# Side-chain swaps in a minibinder against DinB

The target is the damage-inducible protein DinB from Pedobacter.

Target sequence: MTSILAKELLKQQYVLVKSSRAVVLDFLETQLKEEVFSPLNQFNGFSPDKMLLHIAGVYYHWIGNFSLKLNIDTYQDQPNSSIQVLRTLFEKVDQLISTYIEEFGDDPNQLIIGIISGKKIEATSLQIFTHVLTHEFHHKGQIMTMCRLLGHMPPDTDIIRF

Starting binder sequence: NEEPLTEEEIEEAIESMRFLIEYYEAFGDEEMKKSTEETLEAYKADPELYREAGSQYRQQYPIVKRAIELAQ

This is the structural model for those sequences.
Amino acid sequence: MTSILAKELLKQQYVLVKSSRAVVLDFLETQLKEEVFSPLNQFNGFSPDKMLLHIAGVYYHWIGNFSLKLNIDTYQDQPNSSIQVLRTLFEKVDQLISTYIEEFGDDPNQLIIGIISGKKIEATSLQIFTHVLTHEFHHKGQIMTMCRLLGHMPPDTDIIRF
Amino acid sequence: NEEPLTEEEIEEAIESMRFLIEYYEAFGDEEMKKSTEETLEAYKADPELYREAGSQYRQQYPIVKRAIELAQ
Repeated sequence: MTSILAKELLKQQYVLVKSSRAVVLDFLETQLKEEVFSPLNQFNGFSPDKMLLHIAGVYYHWIGNFSLKLNIDTYQDQPNSSIQVLRTLFEKVDQLISTYIEEFGDDPNQLIIGIISGKKIEATSLQIFTHVLTHEFHHKGQIMTMCRLLGHMPPDTDIIRF
Repeated sequence: NEEPLTEEEIEEAIESMRFLIEYYEAFGDEEMKKSTEETLEAYKADPELYREAGSQYRQQYPIVKRAIELAQ
């Protein structure tokens, strides 16, 4: 009974995350346009498109490769990525998250074990899910700051928008 | 067009970032810990420039707190 509720909670959380990401992607596409490729020294030379690529890559790494044991390219060494290319990458992220929730969402304390750089890493299914979501929020904030530095006032990208 | 951040909003964002730094340390994510520490210092120096970052951390707090409550 509680495991069914936990799975539905994770699904509903992710719906809110997707909704906010859609606002970010629309804003970047329509307002920043080619400025999405502009590197910023304040962010170690990252541009908005590279930061989005990094967000997607962390999902591929933790959800796809670490947890689901897939062997997915994380696409981290890409040249400039258009917003349409990024939408395609995040559609794959959405599918990975859906599979992850179906596989692991019933037991938030289920341990997932892998090896990273020769070290055994253990985390619960809920820890991994929480990590990729907070990672996206962290970098979403950075992307919005990048927009301000490039001269664009960001829209409301909160998961609850009034 | 933007109203300035209140002291309460700034304090809540700082507290959320401090909480997340501790969470990332406990989780063992040194990269996210350091990145959040750097953002915290930048936010303190210019909260208005980093306004959205502060808001995103305030939103992360209840998500992480809920995850901790659900873990065993």

All structures and effects described here were predicted by computation, and none was measured.

## Variant 1

Swapping the binder's Tyr23 to Arg and Ala53 to Lys greatly reduced predicted binding, so the starting design remained the baseline. Tyr23, in helix 1, had only grazed the target, while Ala53, in helix 3, had rested against target Gly141. The variant could not be placed reliably. Lysine may be too long for that close approach, though neither swap was tested alone.

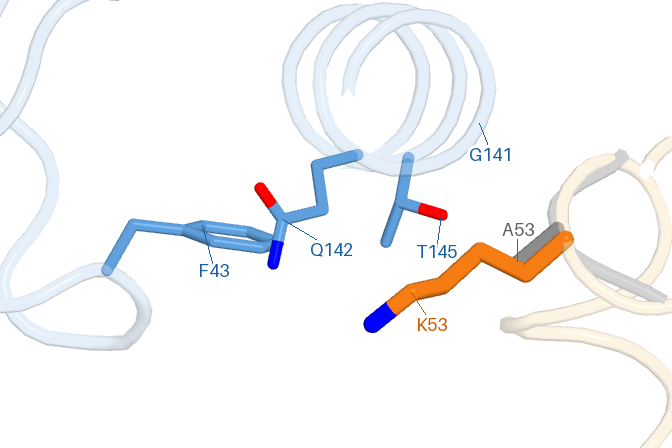
Ala53 to Lys near target Gly141, Gln142 and Thr145, with the old side chain gray, the new one orange and target residues blue. These views use one predicted model apiece and draw its polar contacts as dashes; the text counts only contacts that most of the models share.

## Variant 2

With Tyr23 to His and Val64 to Leu, the design scored far below the baseline and was dropped. His23 found no lasting contact. In helix 3, Leu64 packed against target Thr130, which valine had only brushed. These modest changes do not explain so large a decline.

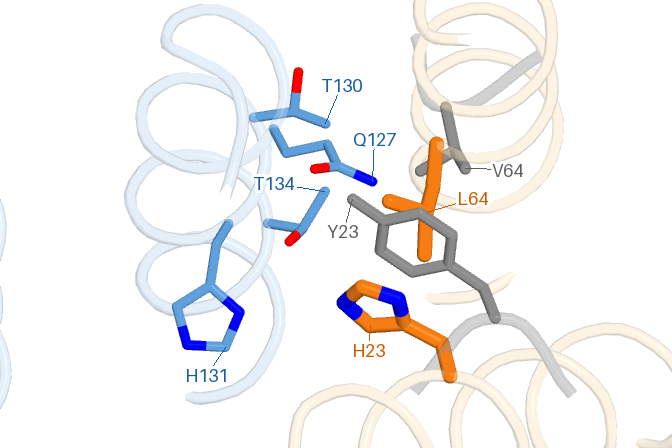
Val64 to Leu and Tyr23 to His, with target Gln127, Thr130, His131 and Thr134.

## Variant 3

Arg18 to Glu was predicted to be deleterious and was not kept. This helix 1 position had no stable contact with the target before or after the charge reversal, so the contacts offer no explanation.

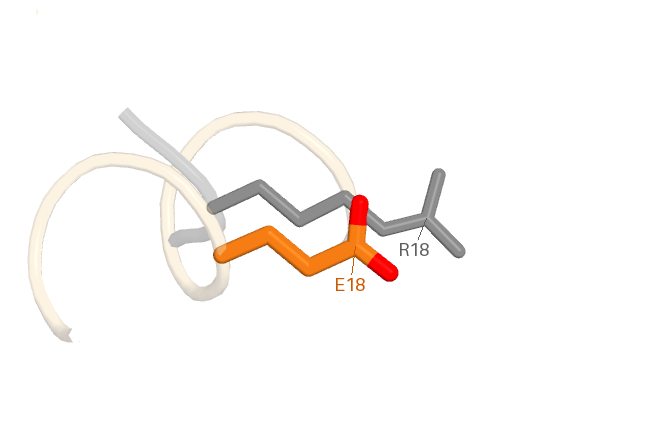
Arg18 to Glu, with no target residue near enough to be drawn.

## Variant 4

Leu49 to Asn with Glu52 to Met was predicted to bind much worse, leaving the baseline in place. Both sit in helix 3. Leucine had packed against target Thr145 and Leu149, which the polar asparagine hardly reached. Methionine stayed against target Met144 and Pro154 but lacked glutamate's salt bridge to target Arg148. Either loss could have been costly.

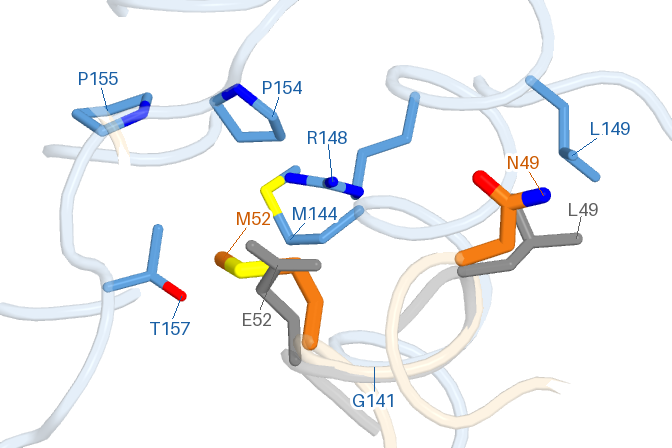
Glu52 to Met and Leu49 to Asn, with target residues including Met144, Arg148, Leu149 and Pro154.

## Variant 5

Ala71 to Phe, at the end of helix 3, scored far below the baseline and was discarded. Alanine had lightly touched target Asn109 and Leu126, whereas the ring lay against target Thr124. Binder Ala53 also left target Gly141, suggesting that the added bulk shifted the helix.

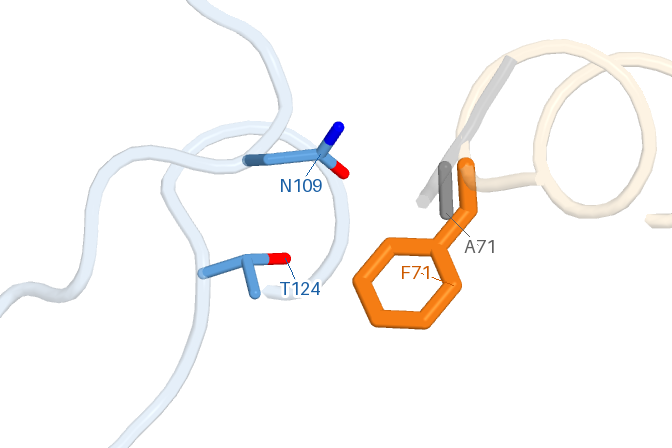
Ala71 to Phe beside target Asn109 and Thr124.

## Variant 6

Combining Gln59 to Tyr with Ala71 to Pro sharply reduced predicted binding, and neither swap was kept. In helix 3, tyrosine preserved the packing on target Phe137 and Asp158 but lost glutamine's hydrogen bonds to Asp158 and the backbone of target Ile159. Proline made little contact and tends to disrupt helices, so it may share the blame.

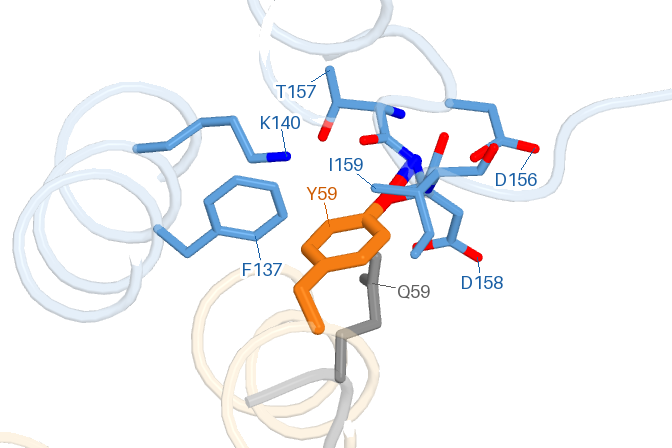
Gln59 to Tyr, with target residues including Phe137, Asp158 and Ile159.

## Variant 7

Gln60 to Phe was expected to be a weaker binder, so the baseline stood. The ring, on helix 3, added target Leu133 to glutamine's contacts with target Thr134 and Phe137. However, binder Ile63 lost Phe137, Ala53 lost target Gly141, and Ser35 lost its hydrogen bond to target His138. The larger side chain probably gained its packing at the expense of other residues.

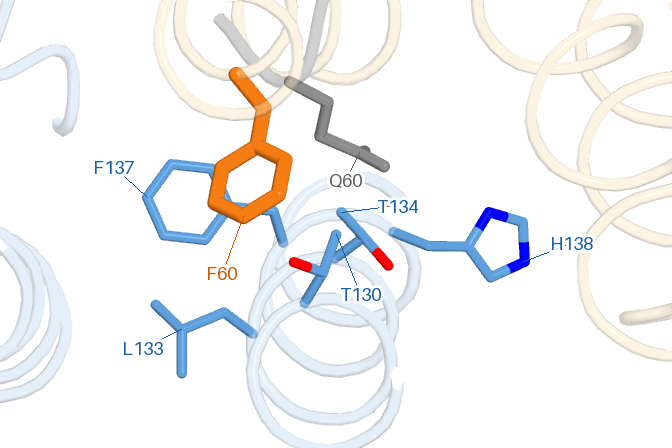
Gln60 to Phe, with target residues including Leu133, Thr134 and Phe137.

## Variant 8

Phe27 to Pro together with Arg66 to Phe was predicted to be strongly deleterious and was set aside. Proline gave up the ring's packing on target Gln127 and His131 and may have distorted helix 1, where Tyr24 lost its hydrogen bond to target Thr134. In helix 3, Arg66 had grazed target Leu9, and phenylalanine held no contact.

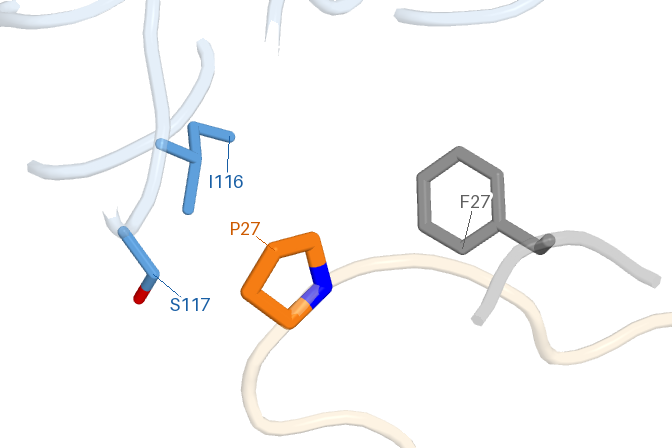
Phe27 to Pro, with the old binder overlaid on the new pose and target Ile116 and Ser117 drawn.

## Variant 9

Predicted binding was greatly reduced by Glu52 to Ile, which was not retained. Isoleucine packed against the same target residues, Met144, Arg148 and Pro154, but could not form the salt bridge. Together with the methionine variant, this suggests that packing alone is insufficient here and that Arg148 needs a polar partner.

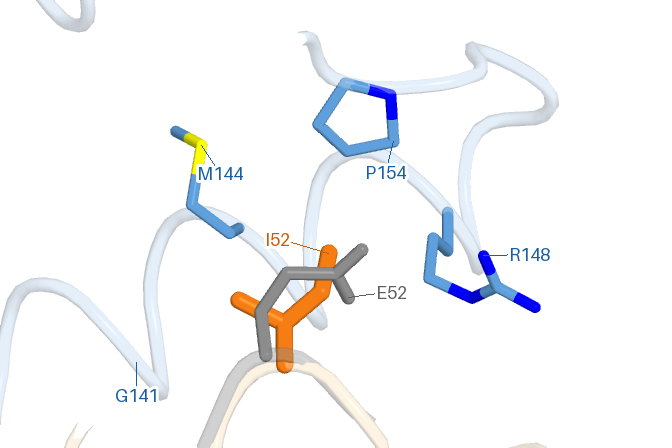
Glu52 to Ile near target Met144, Arg148 and Pro154.

## Variant 10

Glu48 to Thr with Tyr57 to Phe scored below the baseline, which again stayed. Loop position 48 only skimmed target Arg148 in either form. In helix 3, Phe57 still packed on target His138 but had no hydroxyl to hydrogen bond with it. Losing that bond, or the negative charge near Arg148, may account for the decline.

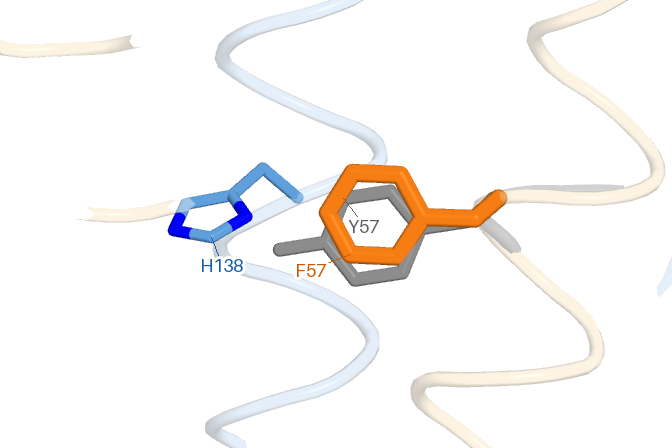
Tyr57 to Phe next to target His138.

## Variant 11

Arg18 to Glu with Tyr23 to Glu improved predicted binding, and this variant became the baseline. Neither glutamate held a contact with the target, but the rest of helix 1 settled differently. Binder Phe27 gained packing on target Thr130 and a backbone hydrogen bond to target Gln127, while Tyr24 traded its hydrogen bond to target Thr134 for packing. In helix 2, Met32 and Ser35 lost interactions with target His138.

Since Glu18 alone had been unfavorable, the benefit probably came indirectly from Glu23 or from the pair together.

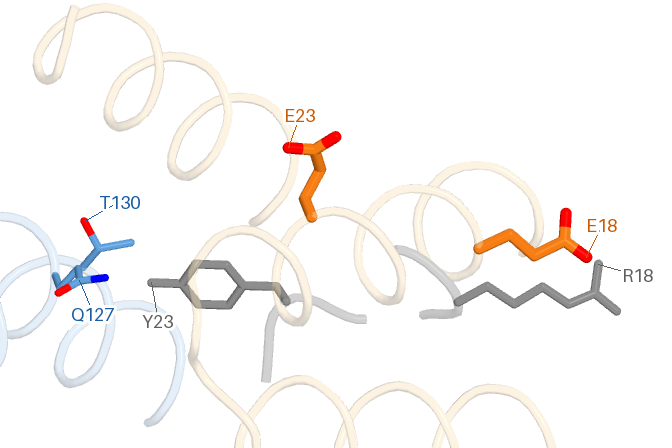
Tyr23 to Glu and Arg18 to Glu, with target Gln127 and Thr130.

## Variant 12

Tyr24 to Ile was predicted to bind far worse than the new baseline and was dropped. The shorter, branched side chain no longer reached target Thr134. Binder Phe27 moved from target Gln127 and Thr130 to target Trp62 and His131, and Glu31 lost a hydrogen bond to His131. The tyrosine ring appears to help seat helix 1.

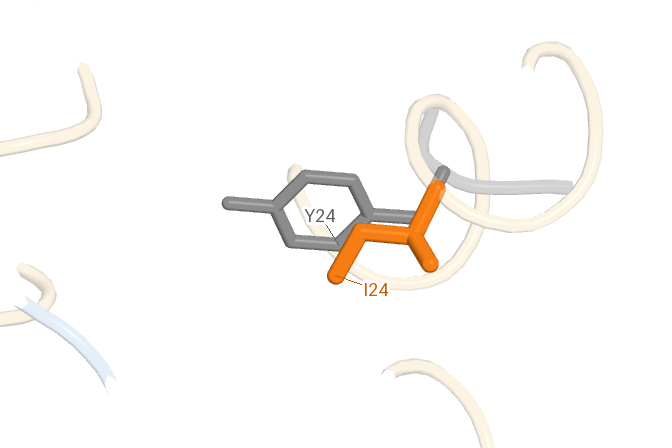
Tyr24 to Ile, with the old binder overlaid on the new pose and no target residue close enough to show.

## Variant 13

Glu52 to Ser with Ala67 to Met left predicted binding essentially unchanged, and the baseline was retained. Serine lost the salt bridge and some packing but, unlike methionine or isoleucine, hydrogen bonded to target Arg148. Further along helix 3, Met67 kept alanine's contacts with target Leu126 and Thr130 and also reached target Leu10, Gln13 and Phe129. Both swaps may be neutral, or a gain may have offset a loss.

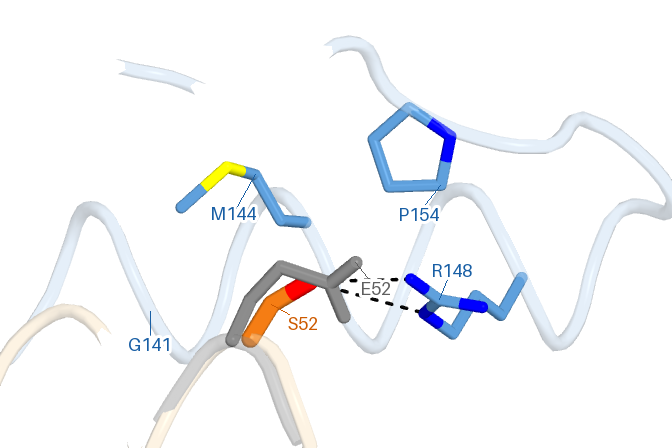
Glu52 to Ser near target Met144, Arg148 and Pro154.

## Variant 14

The pairing of Phe27 to Ile and Leu49 to Val was expected to be a much weaker binder and was not adopted. Ile27 lost the contacts with target Gln127 and Thr130, and Val49 kept target Leu149 but not Thr145. Both replacements are hydrophobic yet smaller and branched near the backbone, which suggests that reach and shape matter at one or both sites.

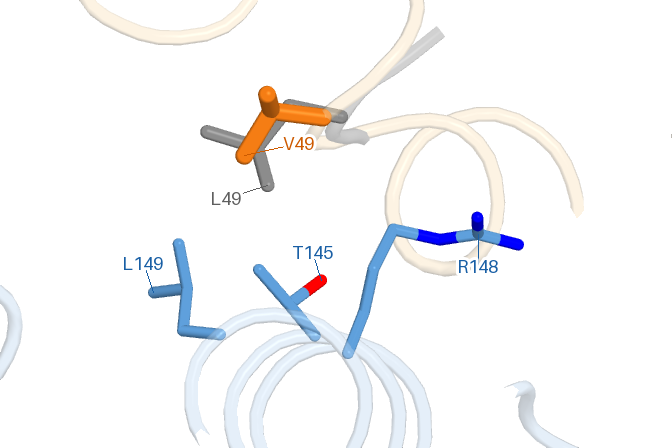
Leu49 to Val beside target Thr145, Arg148 and Leu149.

## Variant 15

Arg51 to Glu with Gln56 to Ser, both in helix 3, scored far below the baseline and was rejected. No dependable pose emerged. Arg51 had lain against the like-charged target Arg148, so glutamate might have suited that spot. Gln56, however, had hydrogen bonded to target Lys140 and Thr157 and packed on target Gly141. Serine may be too short for that role, although the two effects cannot be separated.

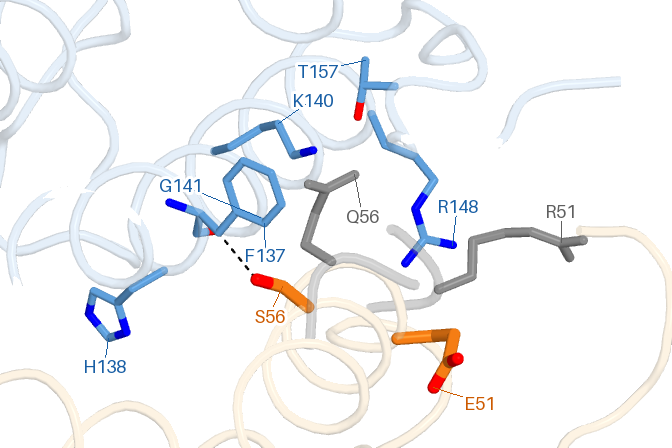
Gln56 to Ser and Arg51 to Glu, with target residues including Lys140, Gly141, Arg148 and Thr157.

## Variant 16

Arg66 to Thr was predicted to be beneficial and was carried forward. Threonine packed against target Leu9, which arginine had only brushed; a compact, uncharged side chain plausibly suits that hydrophobic neighbor better. Binder Met32, Ala53 and Ile63 gained packing on target His131, Gly141 and Gln13, respectively. Binder Gln56 and Tyr57 lost their hydrogen bonds to target Thr157 and His138, so those bonds seem dispensable in this setting.

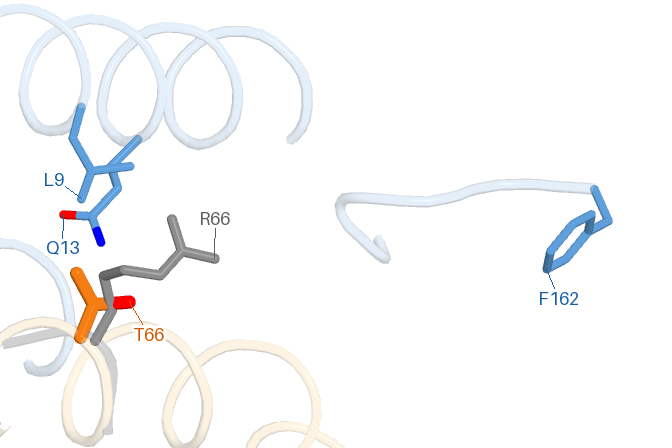
Arg66 to Thr, with target Leu9, Gln13 and Phe162.

## The final design

The best design carried Arg18 to Glu, Tyr23 to Glu and Arg66 to Thr. It was predicted to bind far better than the starting design, with a confidently modelled interface.

Final binder sequence: NEEPLTEEEIEEAIESMEFLIEEYEAFGDEEMKKSTEETLEAYKADPELYREAGSQYRQQYPIVKTAIELAQ

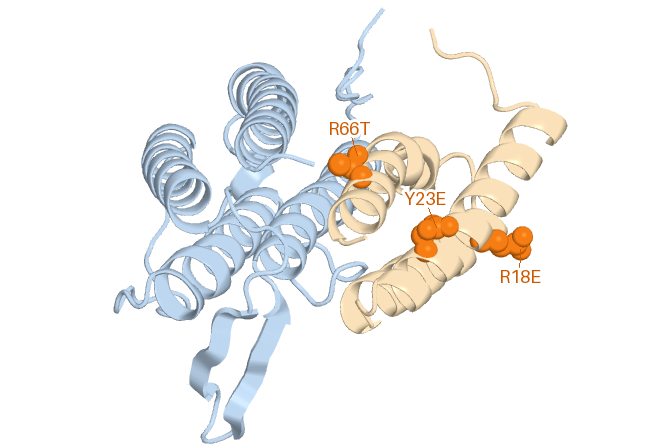
The final complex, with the target pale blue, the binder pale orange and side chains that differ from the start as orange spheres.

## What the target wants from a binder

The predictions favor a helix 3 that fits closely along the target, supported by aromatic Tyr24 and Phe27 against target Thr134, Gln127 and Thr130. Binder position 52 appears to need a polar partner for target Arg148. Compact threonine at 66 suits target Leu9, and glutamates at 18 and 23 were favored as a pair.

Less certainly, since they were only swapped alongside other residues, the predictions support Leu49 against target Thr145 and Leu149, a small residue at 53 facing target Gly141, and glutamines at 56 and 59 to hydrogen bond with target Lys140 and the Ile159 backbone.

They argue against nonpolar residues at 52, smaller replacements for the rings at 24 and 27, phenylalanine at 60 or 71, and probably proline within the helices. Extra packing at one position was often outweighed, apparently by contacts lost elsewhere.